# Antibody mutations at the surface of a DUF3850 protein

The target is a bacterial protein containing a DUF3850 domain. The site combines strands bearing charged and hydrophobic side chains with a neighbouring loop and helices.

Target sequence: MKTHDLKIASQHFAPVYVGVKTAELRKNDRDYQVGDLLKLREFSDGEYTGHFVIREVTHVTDVGFVAEGYVLLSMIPMNLLEAA

Starting antibody Fv: VH: QVQLQQSDAELVKPGASVKISCKASGYTFTLYDMHWVKQKPEQGLEWIGYIVPSDGETKYNEKFKGKATLTADKSSSTAYMQLNSLTSEDSAVYFCKMSQPPYWGQGTTLTVSS VL: DIVMTQSQKFMSTSLGNRVSVTCKASQNAKPFIAWFQQKPGQSPKTLIYSENTRFSGVPDRFTGSGSGTDFTLTINNVQSEDLAEYFCQQSYLPPHTFGGGTKLEIK

Predicted structure:
Amino acid sequence: MKTHDLKIASQHFAPVYVGVKTAELRKNDRDYQVGDLLKLREFSDGEYTGHFVIREVTHVTDVGFVAEGYVLLSMIPMNLLEAA
Amino acid sequence: QVQLQQSDAELVKPGASVKISCKASGYTFTLYDMHWVKQKPEQGLEWIGYIVPSDGETKYNEKFKGKATLTADKSSSTAYMQLNSLTSEDSAVYFCKMSQPPYWGQGTTLTVSS
Amino acid sequence: DIVMTQSQKFMSTSLGNRVSVTCKASQNAKPFIAWFQQKPGQSPKTLIYSENTRFSGVPDRFTGSGSGTDFTLTINNVQSEDLAEYFCQQSYLPPHTFGGGTKLEIK
Repeated sequence: MKTHDLKIASQHFAPVYVGVKTAELRKNDRDYQVGDLLKLREFSDGEYTGHFVIREVTHVTDVGFVAEGYVLLSMIPMNLLEAA
Repeated sequence: QVQLQQSDAELVKPGASVKISCKASGYTFTLYDMHWVKQKPEQGLEWIGYIVPSDGETKYNEKFKGKATLTADKSSSTAYMQLNSLTSEDSAVYFCKMSQPPYWGQGTTLTVSS
Repeated sequence: DIVMTQSQKFMSTSLGNRVSVTCKASQNAKPFIAWFQQKPGQSPKTLIYSENTRFSGVPDRFTGSGSGTDFTLTINNVQSEDLAEYFCQQSYLPPHTFGGGTKLEIK
């Protein structure tokens, strides 16, 4: 299990925060695996805003037929307070 | 269970510096930001700033720039706040607070007295 | 800076009543609003964060809501242990400012 610290633009952060956006499209330069954590940090105007969410990857879809080297990461909120 | 254990109360002289610690347990320290809050007797709460333990990024309330320095030690899961050039106006209770969900430390009382 | 105004500094009620503690932001802060309870000599305890998410272990008689820049902490069926001071905070934009507090008394 890895944790990936990722920037996310404000326009995409807002729907993830409220729970209506449940996937992220990313270049697979991090070797994403099911069970990995995404710390999605809002990044706007060249700086972090301080807002973030934590998500667990539940599925990795290879979308190379549309965007070479990219994956679609299906993700859910997770209860990190129960992790050992 | 999440716990934020702060260092003991401090009695210090004006002009000195102090370093208050906040030891985190019960969660992955590097995933969440650590905030610091000041409370003077009979007064409200003031946000000092936060630190991101994973990369050391900090954000300060402009009022506390130059007064407070926030650091974190990932290996010990401990956040620190150093307060410099202490005056009686710095006498307060200081809290650490996890960013979200917001768990609070027990507070550290600082008394600056001659 | 976003100013958080709690216009009532003191409120008094009776056991079993419903009370609403209000907090007005000087500009949009949704949904980054939290509510804290503080008893004398204690650290604050979180009741609500993200405007309406109840913190772990907080009784369901505490609820948070918001409309525009007006935010409300509602305490249903007030109990004697609810004697405390209540603070709101916005964390939308730095500095993450607090309201001035509302002291709740139980008659």

All structures and binding effects here are computed, and experiments would be needed to confirm them. The prefixes H: and L: mark the antibody's heavy and light chains, while target residues have no prefix. Numbering is sequential along each chain.

In the starting model, heavy-chain loops form salt bridges with Lys39, Arg41 and Glu47 and cover Phe52. The light chain meets Tyr17 and His51. Each design is built on and compared with the working design, the best so far.

## Design 1: H:Thr30Ile/H:Tyr32Leu/L:Ser50Val

What happens when aliphatic side chains replace three that carry hydroxyls?

Prediction: The modelled interface deteriorates, so the starting antibody remains the working design. H:Leu32 keeps the tyrosine's contact with Phe52 but misses Leu80. L:Val50 cannot make serine's hydrogen bond to Tyr17, and H:Ile30 only grazes Thr3 and Lys39. The lost packing and hydrogen bond may both contribute.

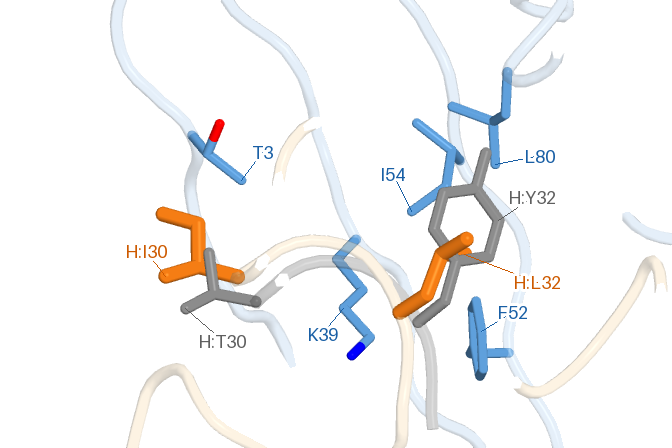
H:Tyr32Leu and H:Thr30Ile near Thr3, Lys39, Phe52 and Leu80, with old side chains gray, new ones orange and target residues blue. Here and below, any dashes link polar atoms that lie close in one sampled model; the text goes by what most predictions agree on, which may be fewer bonds.

## Design 2: H:Tyr32Phe/H:Tyr50Arg/H:Lys59Asp

How does removing a hydroxyl in CDR-H1 combine with changing charges in CDR-H2?

Prediction: This combination scores below the working design and is dropped. H:Phe32 adds contacts with Ile54 and Met78, but H:Arg50 loses most of the tyrosine's contact with Gly50. Reversing the charge of H:Lys59 removes its salt bridge to Glu47, and the bridge from H:Asp55 to Arg41 also disappears. These losses plausibly outweigh the added hydrophobic packing.

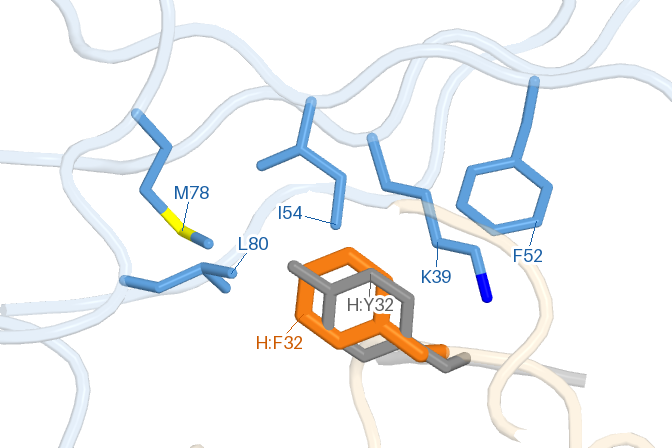
H:Tyr32Phe beside Phe52, Ile54, Met78 and Leu80.

## Design 3: H:Asp33Tyr/L:Ser50Phe/L:Tyr92Gln

What follows from adding two aromatic rings and removing another?

Prediction: Predicted affinity falls sharply, and the mutations are discarded. In the working design, H:Asp33 pairs with Lys39, L:Ser50 hydrogen-bonds to Tyr17, and the L:Tyr92 backbone bonds to His51. The variant cannot be placed reliably, so lost charge pairing and crowding are only possible explanations.

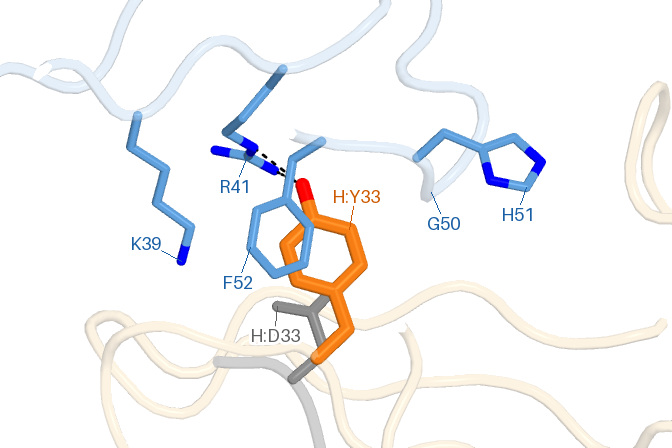
H:Asp33Tyr with Lys39, Arg41 and Phe52.

## Design 4: H:Ser99Thr

Does an extra methyl group in CDR-H3 matter?

Prediction: The predicted effect is neutral, and serine stays. Threonine touches Phe52 more lightly than serine does, while H:Gln100 gains contact with that ring and H:Leu31 with Ile54. The packing seems to be redistributed without a net gain.

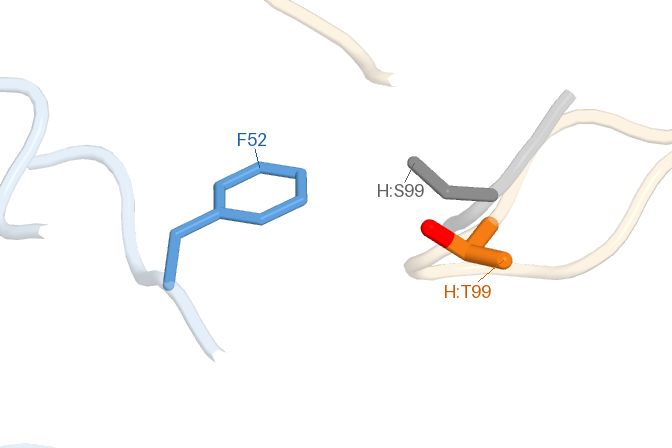
H:Ser99Thr next to Phe52.

## Design 5: H:Thr28Ile

What does a more hydrophobic side chain do at this CDR-H1 position?

Prediction: The modelled interface improves, and H:Ile28 joins the working design. Threonine has no persistent target contact, whereas isoleucine brushes Leu37. Elsewhere, H:Leu31 settles against Ile54 and H:Val52 against Arg41. The direct contact is so light that part of the benefit may be indirect.

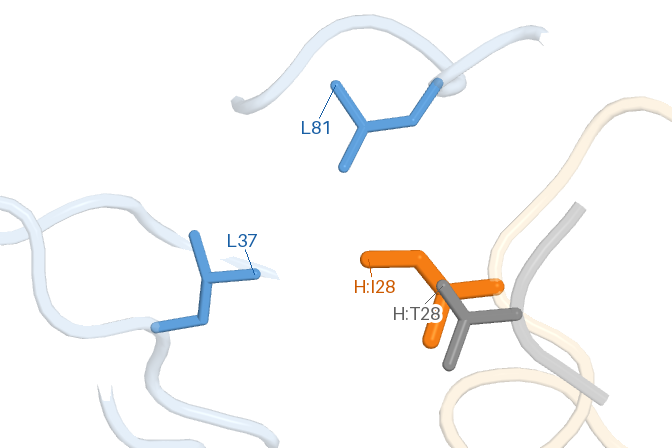
H:Thr28Ile with Leu37 and Leu81.

## Design 6: H:Leu31Val/H:Asp55Pro/L:Ser91Val

How do two valines and a proline affect the contacting loops?

Prediction: They are predicted to destabilize the complex greatly and are not kept. Beforehand, H:Leu31 lies against Thr3 and Ile54, H:Asp55 pairs with Arg41, and the L:Ser91 backbone bonds to His51. No dependable arrangement emerges for the variant. Proline removes a charge and restricts the backbone, but its share of the cost is unknown.

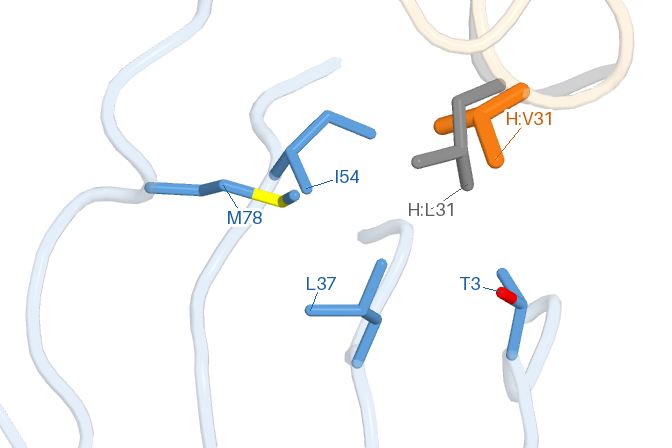
H:Leu31Val among Thr3, Leu37, Ile54 and Met78.

## Design 7: H:Asp33Ile

What happens when isoleucine replaces an acid that touches both a lysine and an aromatic ring?

Prediction: The variant scores far below the working design, so aspartate stays. H:Asp33 forms a salt bridge with Lys39 and rests against Phe52. Isoleucine's contacts are uncertain, but it cannot balance lysine's positive charge. Because this mutation stands alone, it suggests that the salt bridge is an anchor of the interface.

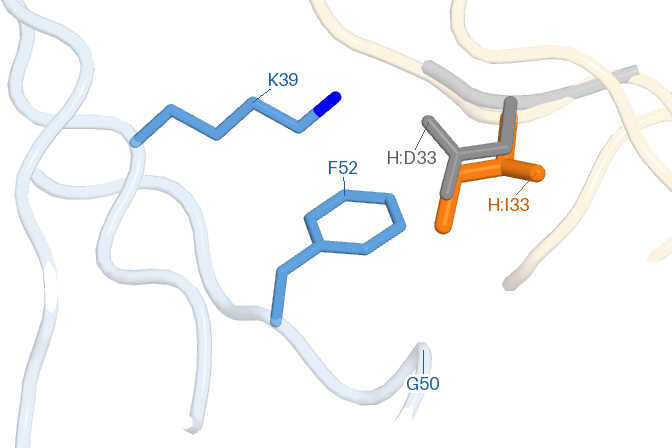
H:Asp33Ile near Lys39, Gly50 and Phe52, with the variant laid onto the earlier design's pose.

## Design 8: H:Asp33Tyr/L:Pro31Met/L:Pro94Thr

How does H:Tyr33 fare when two light-chain prolines also change?

Prediction: The predicted effect is strongly negative, and nothing carries forward. H:Tyr33 hydrogen-bonds to Arg41 and contacts Gly50 and Phe52, but the Lys39 salt bridge is gone, as is a hydrogen bond from H:Ser54 to Asp5. L:Met31 meets Val18 instead of Tyr17, and L:Thr94 finds no lasting partner. The new contacts apparently cannot replace the old ones.

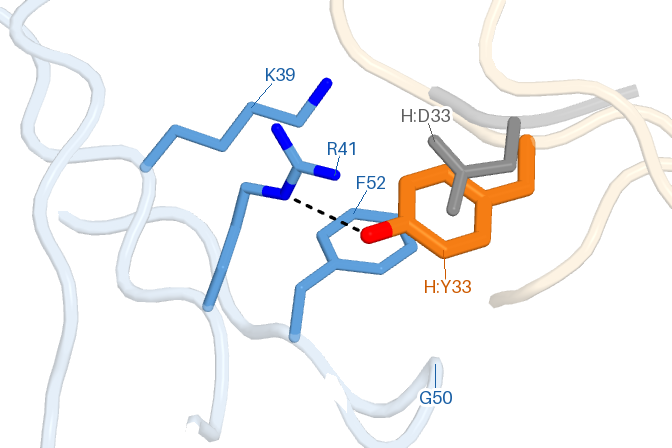
H:Asp33Tyr amid Lys39, Arg41, Gly50 and Phe52.

## Design 9: H:Gly26Arg/H:Ser54Asp/L:Phe32Leu

What comes of adding two charges and exchanging a ring for leucine?

Prediction: The modelled interface deteriorates severely, leaving the working design in place. There, H:Gly26 skims Leu81, H:Ser54 bonds to Asp5, and L:Phe32 sits against Tyr17 and His51. The variant's position is unresolved, although an acid facing Asp5 and the loss of aromatic packing are both plausible costs.

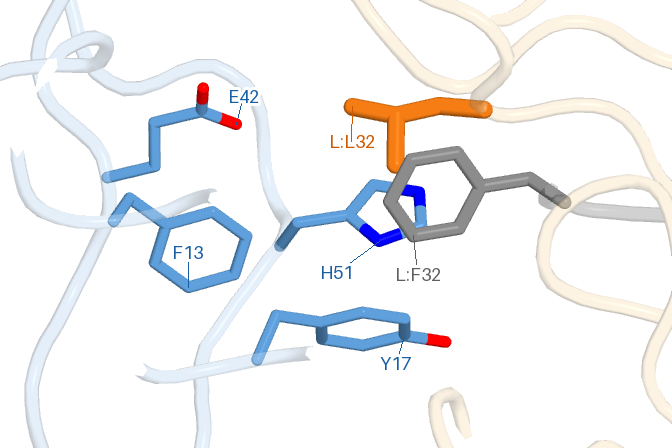
L:Phe32Leu with Phe13, Tyr17, Glu42 and His51.

## Design 10: H:Leu31Val/H:Ser54Asp/L:Ser50Arg

What if two serines become charged and a leucine is shortened?

Prediction: Predicted affinity falls steeply, and the set is dropped. H:Val31 retains Ile54 and its backbone bond to Lys39 but loses Thr3. L:Arg50 lies against Tyr17 without serine's hydrogen bond. H:Asp54 gives up the bond to Asp5, while nearby H:Val52 and H:Asp55 lose their contacts with Arg41. Repulsion among the clustered acids may displace this loop.

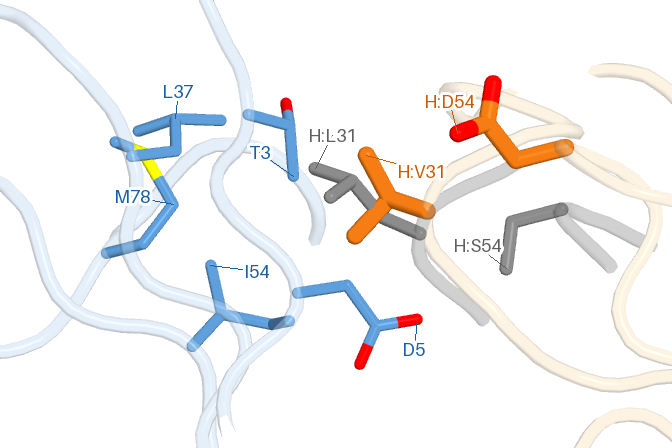
H:Leu31Val and H:Ser54Asp near Thr3, Asp5 and Ile54.

## Design 11: L:Phe32Ile

Are aromatic and branched hydrophobic side chains interchangeable here in CDR-L1?

Prediction: Isoleucine is predicted to destabilize the complex substantially, so phenylalanine remains. Its ring contacts Tyr17 and His51, while the variant yields no trustworthy geometry. A broad, flat side chain probably fits these two target rings in a way that a branched one cannot.

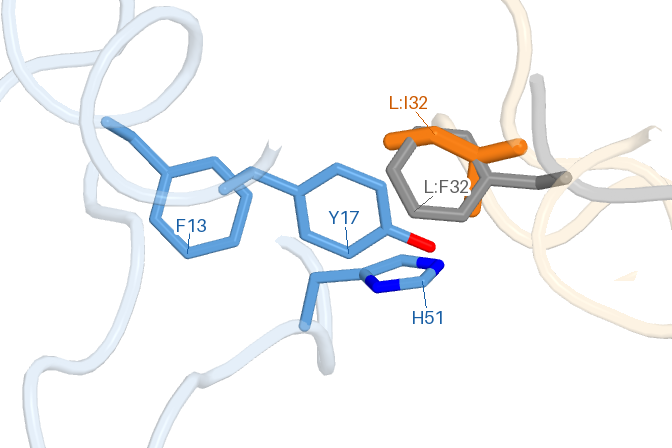
L:Phe32Ile beside Phe13, Tyr17 and His51.

## Design 12: H:Leu31Met

What does a longer, more flexible side chain do against the target's strands?

Prediction: It scores about level with the working design, and leucine stays. Methionine preserves the contacts with Thr3 and Ile54 and the backbone bond to Lys39, and adds packing against Leu37 and Lys39. The cost of ordering a flexible side chain may offset that addition.

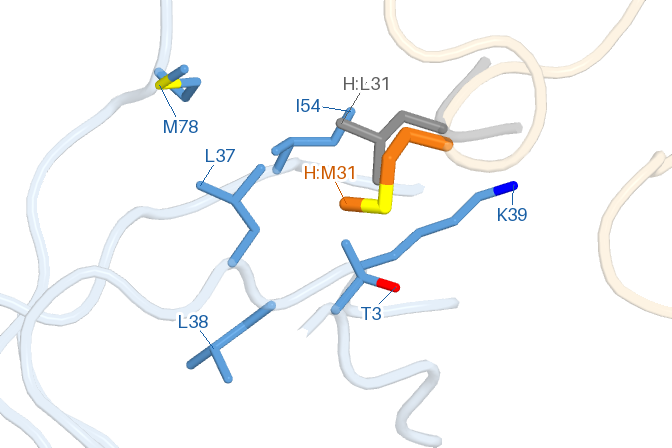
H:Leu31Met among Thr3, Leu37, Lys39 and Ile54.

## Design 13: H:Tyr27Arg/H:Ile28Leu/H:Tyr50Gln

How does the complex respond when two tyrosines become flexible polar residues and isoleucine becomes leucine?

Prediction: The predicted effect is negative, and none is adopted. H:Arg27 loses the tyrosine's packing against Leu80, H:Leu28 brushes Leu80 instead of Leu37, and H:Gln50 scarcely reaches Gly50. H:Ser99 also loses its packing against Phe52. Gains elsewhere, including a hydrogen bond from H:Lys59 to the Tyr48 backbone, seem insufficient to compensate.

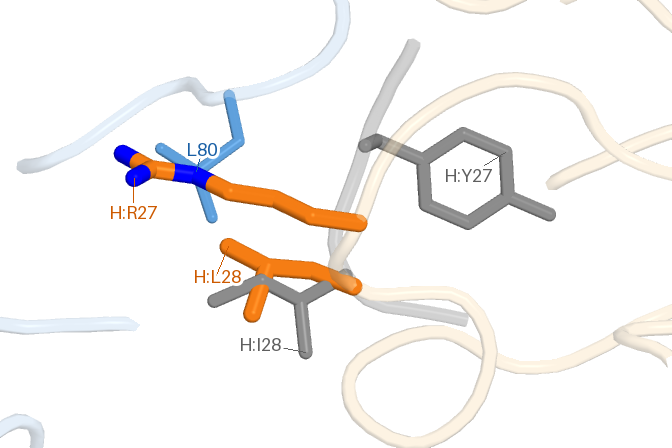
H:Tyr27Arg and H:Ile28Leu near Leu80, with the old binder laid onto the new pose.

## Design 14: H:Pro101Ser

What changes when serine replaces a CDR-H3 proline?

Prediction: Predicted affinity rises, and H:Ser101 enters the working design. Proline rests against Leu80, whereas serine only grazes Leu81. However, neighbouring H:Gln100 now contacts Phe52 and hydrogen-bonds to its backbone. Releasing proline's constraint may let the loop fit this strand more closely.

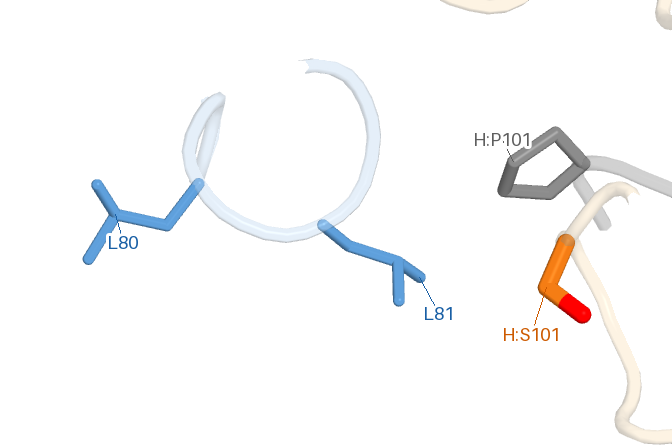
H:Pro101Ser alongside Leu80 and Leu81.

## Design 15: H:Val52Thr/H:Glu57Tyr/L:Pro94Phe

What do a threonine and two aromatic residues bring to CDR-H2 and CDR-L3?

Prediction: Together they are predicted to stabilize the complex, and all three carry forward. H:Thr52, similar in shape to valine, keeps the packing against Arg41 and adds a hydrogen bond to it. H:Tyr57 contacts Tyr48, as glutamate does. L:Phe94 reaches Thr49 where proline has no steady partner, although L:Pro31 loses its packing against Tyr17. Any of the three could contribute to the gain.

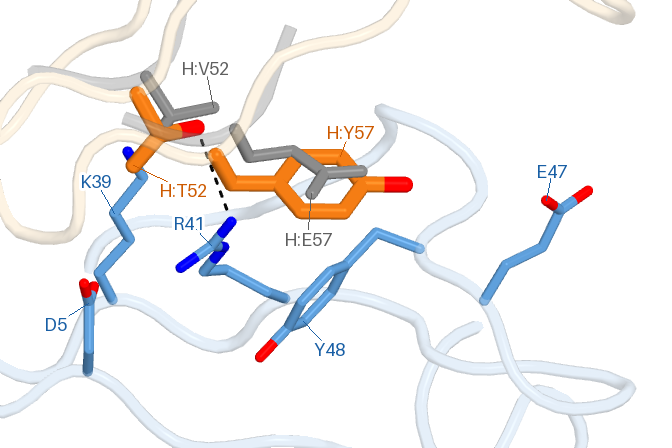
H:Val52Thr and H:Glu57Tyr with Arg41, Glu47 and Tyr48.

## Design 16: H:Tyr50Leu

Can leucine stand in for the ring facing the target's Gly50?

Prediction: Predicted affinity is essentially unchanged, and tyrosine is retained. Leucine makes no sustained target contact, but L:Phe94 now lies against Gly50. The light chain may be covering the surface that the heavy chain vacates.

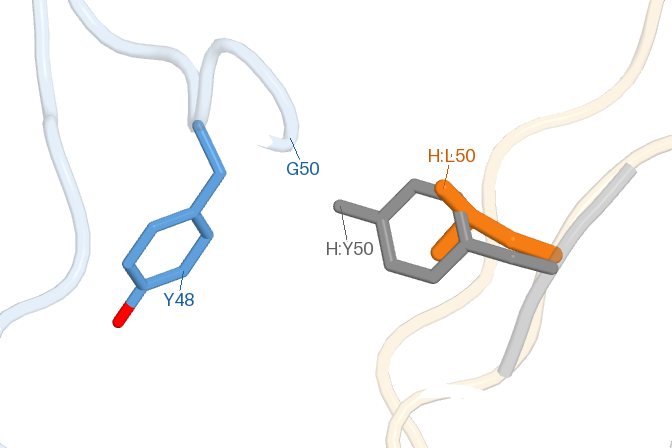
H:Tyr50Leu near Tyr48 and Gly50.

## Design 17: H:Gln100Met

What happens when a CDR-H3 amide gives way to a nonpolar side chain of similar length?

Prediction: The modelled interface holds steady, and glutamine stays. Methionine keeps the contact with Phe52 but loses the hydrogen bond to its backbone. Hydrophobic packing may compensate, or the bond may contribute little overall.

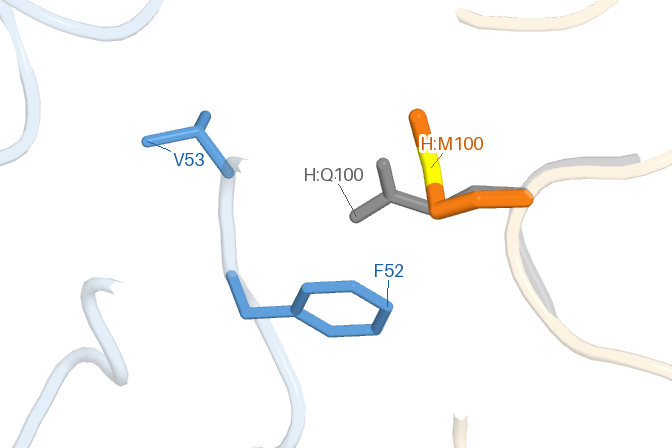
H:Gln100Met beside Phe52 and Val53.

## The resulting antibody

The best design carries H:Thr28Ile/H:Val52Thr/H:Glu57Tyr/H:Pro101Ser/L:Pro94Phe. It scores far above the starting antibody in the predictions, and its interface is modelled with confidence.

Final sequences: VH: QVQLQQSDAELVKPGASVKISCKASGYIFTLYDMHWVKQKPEQGLEWIGYITPSDGYTKYNEKFKGKATLTADKSSSTAYMQLNSLTSEDSAVYFCKMSQSPYWGQGTTLTVSS VL: DIVMTQSQKFMSTSLGNRVSVTCKASQNAKPFIAWFQQKPGQSPKTLIYSENTRFSGVPDRFTGSGSGTDFTLTINNVQSEDLAEYFCQQSYLFPHTFGGGTKLEIK

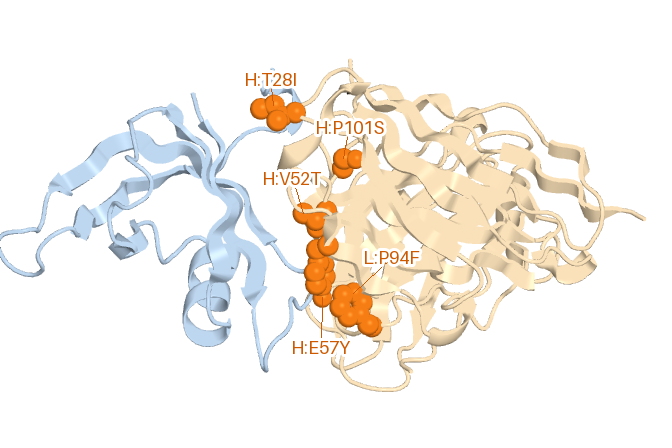
The whole final complex, with the target pale blue, the antibody pale orange and side chains that differ from the start as orange spheres.

## What this target wants from a binder

The predictions most clearly favor an acid at H:Asp33, facing Lys39, and an aromatic ring at L:Phe32, against Tyr17 and His51. Replacing either alone with isoleucine carries a large predicted cost.

Combined mutations give less direct support to small hydroxyl side chains at H:Ser54, H:Thr52 and L:Ser50, which hydrogen-bond to Asp5, Arg41 and Tyr17 respectively. The same caution applies to the charge pairs of H:Asp55 with Arg41 and H:Lys59 with Glu47, and to the rings of H:Tyr32 over Phe52 and Leu80, H:Tyr57 against Tyr48 and L:Phe94 against Thr49.

At the margins, the models favor hydrophobic H:Ile28 over threonine and flexible H:Ser101 over proline. They tolerate H:Met31, H:Leu50, H:Thr99 and H:Met100 without a clear gain. They disfavor designs that remove salt bridges, put another acid beside Asp5, or trade the ring at L:Phe32 for an aliphatic side chain.